Client: The target is a polymerase nucleotidyl transferase domain-containing protein from unclassified Elusimicrobiota: MSKKEILKTKQIIQKLFLSKNLRLDNIVIYGSSIKKLQNPDSDIDIMVISKDLRNKDIFEKIQLTRGIHRELVRQIKKPIDILYYSDKEWNNNSSLIVNIAKNEGFSLLK

The starting nanobody, numbered sequentially, is: QVQLVETGGGLVQPGGSLRLSCTASGFTFIYNYLTWYRQAPGKQRELVAVIMGRRGRKNYTDSVRGRFTISRDNTKNMVYLQMNSLKPEDTAVYYCNVDGADSWGQGTQVTVSS

Consultant: All the structures and effects we discuss are computed predictions of the binding interface, not measurements.

Client: What does V50R/R54N/D102Y do?

Consultant: It is predicted to destabilize the complex, and no reliable binding mode emerges. Binder Val50 lay against target Ile62, while binder Arg54 and Asp102 formed salt bridges with target Asp43 and Arg66. Removing those charges, or adding one beside a hydrophobic residue, could be responsible. We keep the starting nanobody as the working design.

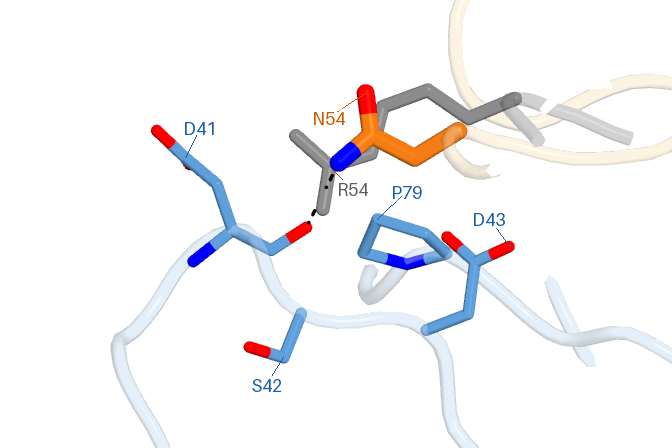
R54N near target Asp41, Ser42, Asp43 and Pro79, with the old side chain gray, the new one orange and the target blue. Dashes in these pictures mark polar contacts in a single prediction; some don't hold up in repeat predictions, and the text doesn't count them.

Client: And R54K/A101K?

Consultant: Predicted binding is weaker, with the placement uncertain. Lysine keeps binder Arg54's charge but may not reproduce its hold on target Asp41, Asp43 and Pro79. Binder Lys101 also brings positive charge where alanine's backbone bonded to target Arg66.

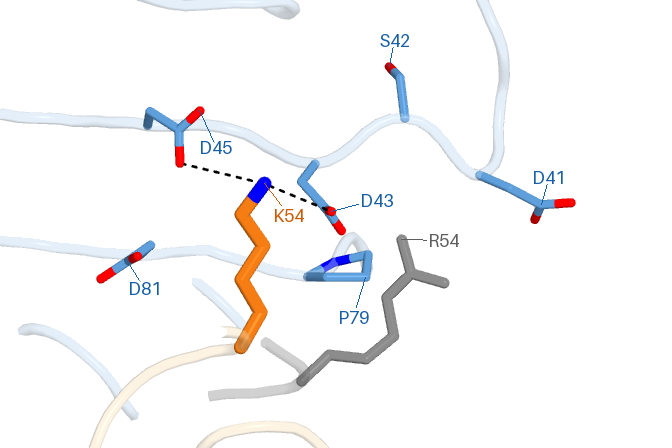
R54K near target Asp41, Asp43 and Pro79.

Client: How does N32Q/R55H fare?

Consultant: It is expected to hurt, and the model cannot settle on an arrangement. Binder Asn32 only grazed the target, but Arg55 paired with target Asp43, Asp45 and Asp81. A shorter, mostly neutral histidine probably suits that acidic cluster poorly.

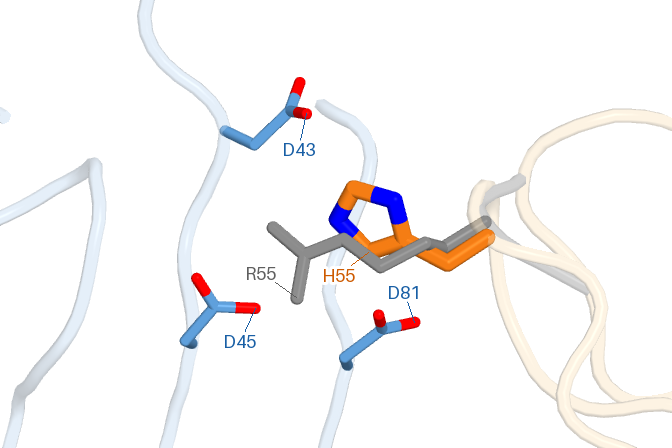
R55H near target Asp43, Asp45 and Asp81.

Client: What about N59I/D99E/G100Y?

Consultant: This mutant is predicted to diminish binding. Binder Asn59 touched target Ile58, and Asp99 and Gly100 sat by target Arg66 and Gly67. Tyrosine might crowd the space beside glycine, but without a trustworthy structure the cause stays open.

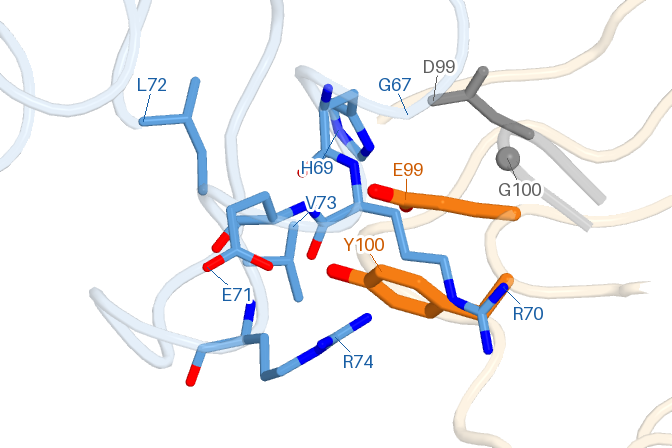
D99E/G100Y laid onto the working design's pose, near target Gly67, His69 and Arg70.

Client: And V50F/D99Y?

Consultant: Predicted binding is about the same. Binder Phe50 meets target Ile62, as valine did. Binder Tyr99 trades a hydrogen bond to the target's Gly67 backbone for bonds to the Ile62 and Arg66 backbones, and leans on Ile62, Arg66 and His69. The extra contact brings no clear gain, so neither edit is kept.

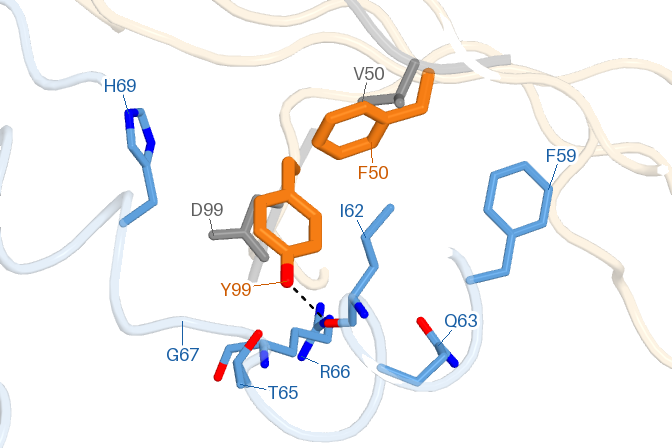
V50F/D99Y near target Ile62, Arg66, Gly67 and His69.

Client: What happens with Y31E/V50G?

Consultant: It is predicted to destabilize the complex greatly, leaving no dependable pose. Binder Tyr31 covered target Val73, Lys78 and Pro79, and Val50 covered target Ile62. Glutamate and glycine probably give up nonpolar contact at both places.

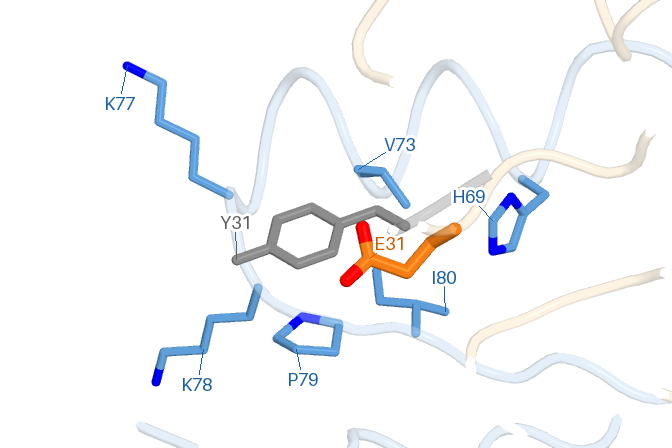
Y31E near target Val73, Lys78 and Pro79.

Client: And Y31F/D99N/G100L?

Consultant: Predicted binding is weaker, and the new contacts are unresolved. Binder Phe31 retains the ring that faced target Pro79, but Asn99 drops a negative charge near target Arg66 and Leu100 adds bulk there. Their effects can't be separated.

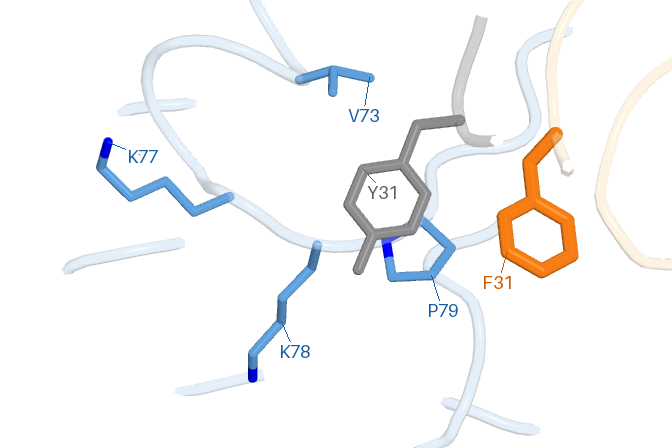
Y31F near target Val73, Lys78 and Pro79.

Client: What does Y31L/N32Y do?

Consultant: It is predicted to boost binding substantially, and becomes the working design. Binder Leu31 keeps tyrosine's contacts and adds target Lys77. Where Asn32 hardly reached the target, Tyr32 rests on its Arg70 and Val73, plausibly because a broad ring covers that helix well. Binder Tyr33 gains a hydrogen bond to target Asp81 and binder Ala101 meets target Arg70, although binder Asp99 loosens its hold. The credit belongs to the pair of edits.

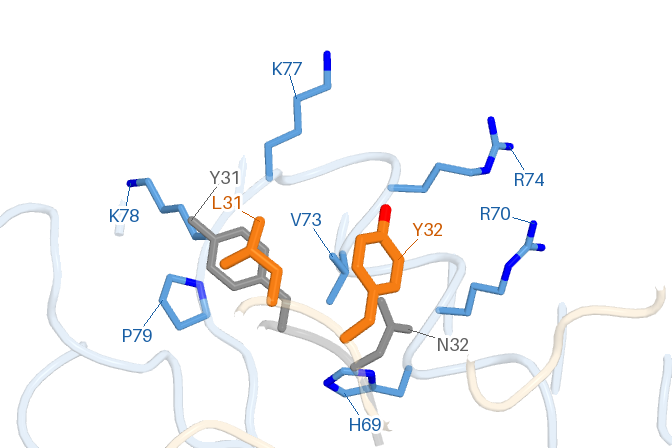
Y31L/N32Y near target Arg70, Val73, Lys77, Lys78 and Pro79.

Client: How about Y33R/A101Q?

Consultant: Predicted binding is essentially unchanged, so the working design stays. Binder Arg33 preserves tyrosine's contact with target His69 and its hydrogen bond to the Ile82 backbone, but loses the bond to Asp81. Binder Gln101 hydrogen-bonds to target Arg70, which alanine simply touched.

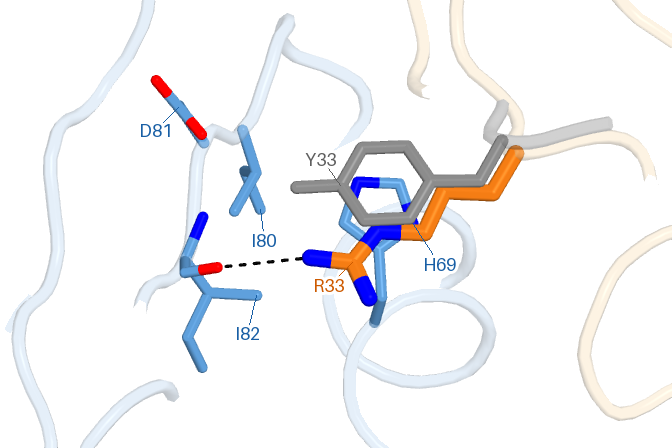
Y33R near target His69, Asp81 and Ile82.

Client: And L31V/Y32R?

Consultant: That is expected to hurt badly, and no convincing complex forms. Binder Val31 has less reach than leucine toward target Pro79 and its neighbors. Binder Arg32 replaces the ring on target Arg70 with a like charge, which may be repelled.

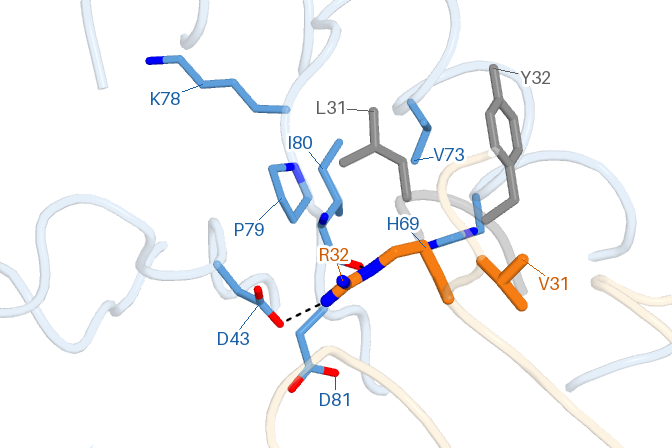
L31V/Y32R near target Val73, Lys78 and Pro79.

Client: What about F29V/D99E/A101S?

Consultant: This mutant is predicted to stabilize the complex, and is the new working design. Binder Asp99 only brushed the target, whereas the longer Glu99 reaches its Ile62 and hydrogen-bonds to its Gly67 backbone. Binder Ser101 keeps a backbone bond to target Arg66, and Gly100 gains one. Binder position 29 has no lasting contact either way. Meanwhile, binder Leu31 lets go of target Lys77 and Lys78, and binder Tyr33 of target Asp81. Glutamate's reach may help, but D99E also appeared in a weaker mutant and is never tested alone.

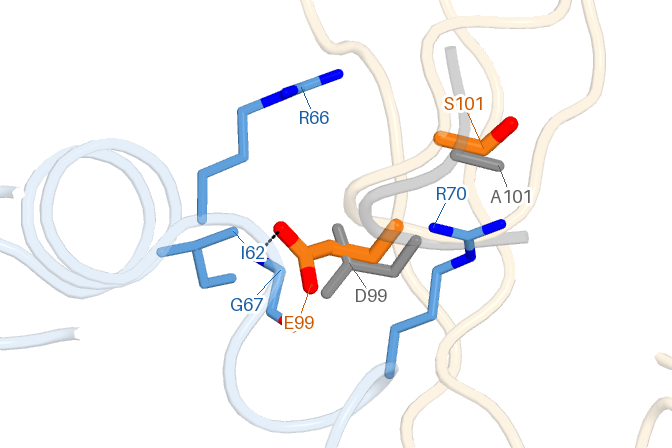
D99E/A101S near target Ile62, Arg66, Gly67 and Arg70.

Client: How does Y33F/V50L/S101F fare?

Consultant: Predicted binding is much weaker. Binder Phe33 touches target Ile62, His69 and Ile82, but lacks the hydroxyl to bond with the Ile82 backbone, and binder Arg57 loses its bond there too. Binder Leu50 presses on target Phe59, which valine only skimmed, and binder Phe101 keeps the backbone bond to target Arg66. Added hydrophobic contact apparently fails to replace the hydrogen bonds.

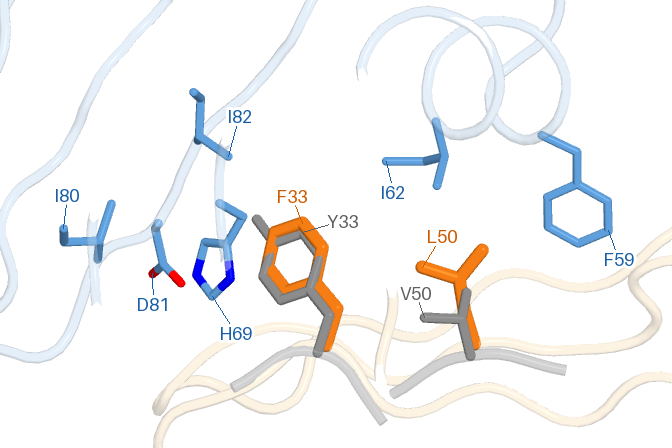
Y33F/V50L near target Phe59, Ile62, His69 and Ile82.

Client: And L31H/Y33F?

Consultant: It is predicted to diminish binding sharply. Binder His31 gives up leucine's contact with target Pro79. Binder Phe33 stays against target His69, but again neither it nor Arg57 bonds to the target's Ile82 backbone. That repetition suggests the hydroxyl matters, though Y33F never comes alone.

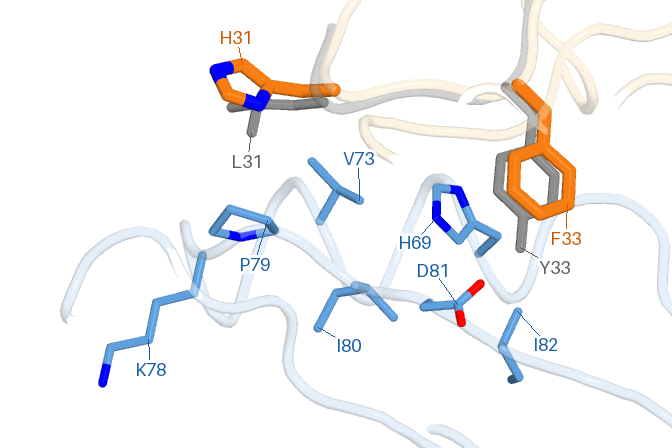
L31H/Y33F near target His69, Pro79 and Ile82.

Client: What does L31I/R54S do?

Consultant: It is expected to hurt. Binder Ile31 keeps target Pro79 and adds Val73. Binder Ser54 hydrogen-bonds to target Asp43, but arginine had a salt bridge there and also reached the Asp41 backbone and Pro79. The lost length and charge are the likelier cause.

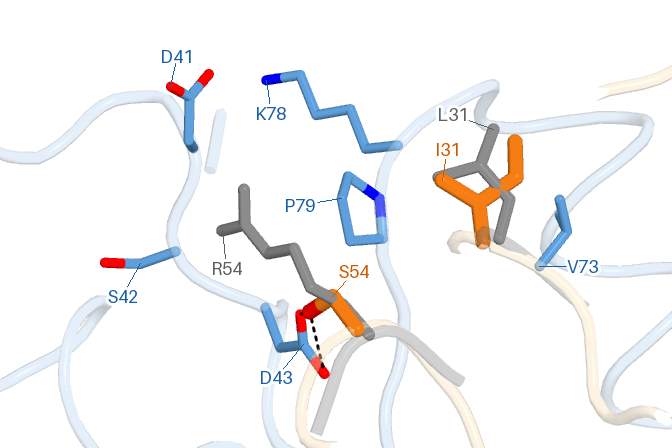
L31I/R54S near target Asp41, Asp43, Val73 and Pro79.

Client: And R54S/E99Q?

Consultant: Predicted binding is far weaker, with no well-defined arrangement. The binder again loses Arg54's charge, along with that of Glu99, which lay by target Ile62 and Gly67. The larger drop hints that glutamine is a poor substitute, although this mutant also lacks L31I.

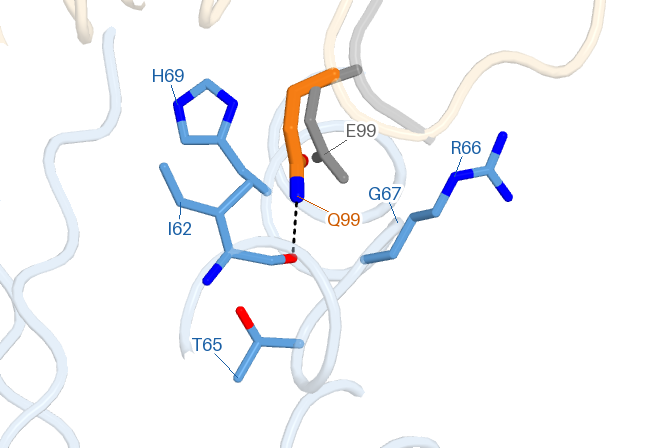
E99Q near target Ile62, Arg66 and Gly67.

Client: What about L31I/Y32W?

Consultant: It is expected to make little difference, and isn't carried forward. Binder Ile31 adds target Val73, and Trp32 extends tyrosine's coverage of target Arg70 and Val73 to Arg74. The helix seems to accept a larger ring without rewarding it. Ile31 being tolerated here also points to R54S as the earlier liability.

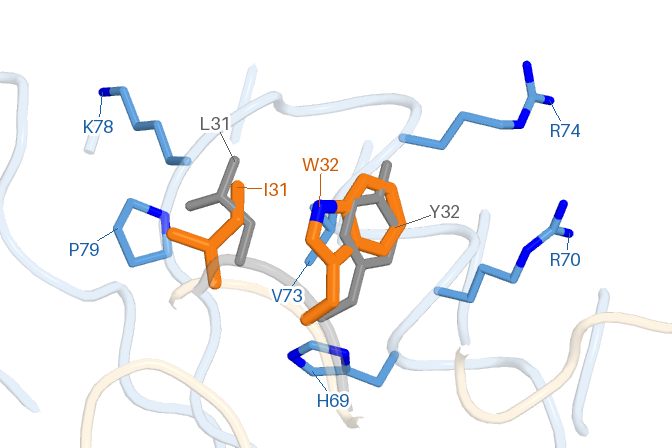
L31I/Y32W near target Arg70, Val73, Arg74 and Pro79.

Client: And Y32R/R55Y/R57S?

Consultant: It is predicted to destabilize the complex severely, and the nanobody shifts. Binder Arg32 leaves target Arg70 and Val73 for Asp43 and Ile80. Binder Tyr55 loses arginine's salt bridges to target Asp43 and Asp45, and Ser57 loses the links to target Asp81 and Ile82. A relocated arginine apparently can't make up for those anchors.

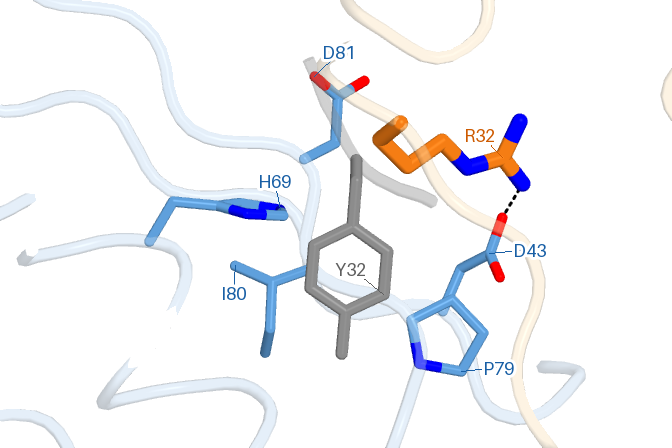
Y32R near target Asp43 and Ile80, with the working design laid onto the mutant's pose.

Client: How does L31I/R54H/R57F fare?

Consultant: Predicted binding is much weaker. Binder Ile31 again touches target Val73 and Pro79. Binder His54 hydrogen-bonds to target Asp81 but forms no salt bridge with Asp43, and binder Arg55 loses that bridge too. Binder Phe57 makes no stable contact where arginine held target Asp81 and Ile82. Stripping positive charge from this acidic patch probably explains the decline.

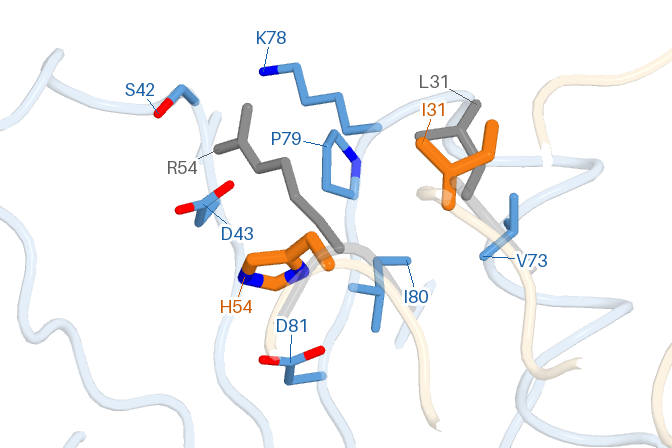
L31I/R54H near target Asp43, Val73, Pro79 and Asp81.

Client: Which design is best overall?

Consultant: The working design, carrying F29V/Y31L/N32Y/D99E/A101S. Its predicted binding is far stronger than the starting nanobody's, and its interface is modelled with confidence: QVQLVETGGGLVQPGGSLRLSCTASGFTVILYYLTWYRQAPGKQRELVAVIMGRRGRKNYTDSVRGRFTISRDNTKNMVYLQMNSLKPEDTAVYYCNVEGSDSWGQGTQVTVSS

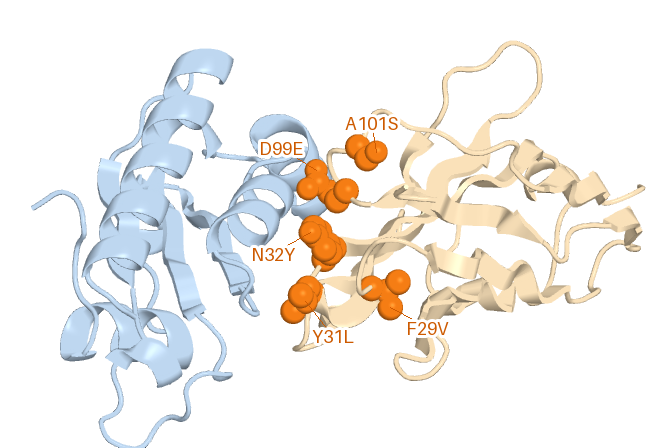
The final complex, with the target pale blue, the binder pale orange and side chains that differ from the start as orange spheres.

Client: So what does this target want from a binder?

Consultant: The predictions favor arginines at binder positions 54, 55 and 57 in CDR2, facing target Asp43, Asp45 and Asp81. In CDR1, they favor leucine or isoleucine at 31 against target Pro79, tyrosine or tryptophan at 32 over target Arg70 and Val73, and a hydrogen-bond donor at 33, tyrosine or arginine, for the target's Ile82 backbone.

In CDR3, the favored design has Glu99 reaching target Ile62 and Gly67, while the backbones of binder Gly100 and Ser101 and the charge of Asp102 hold target Arg66. Binder Leu47, Asn59 and Thr61 cover target Phe59.

The predictions argue against replacing the CDR2 arginines, or placing arginine at 32, phenylalanine at 33 or bulk at 100, though all these lessons come from combined edits. Extra contact is not reliably expected to help, especially when it costs a salt bridge or a hydrogen bond to the target's backbone.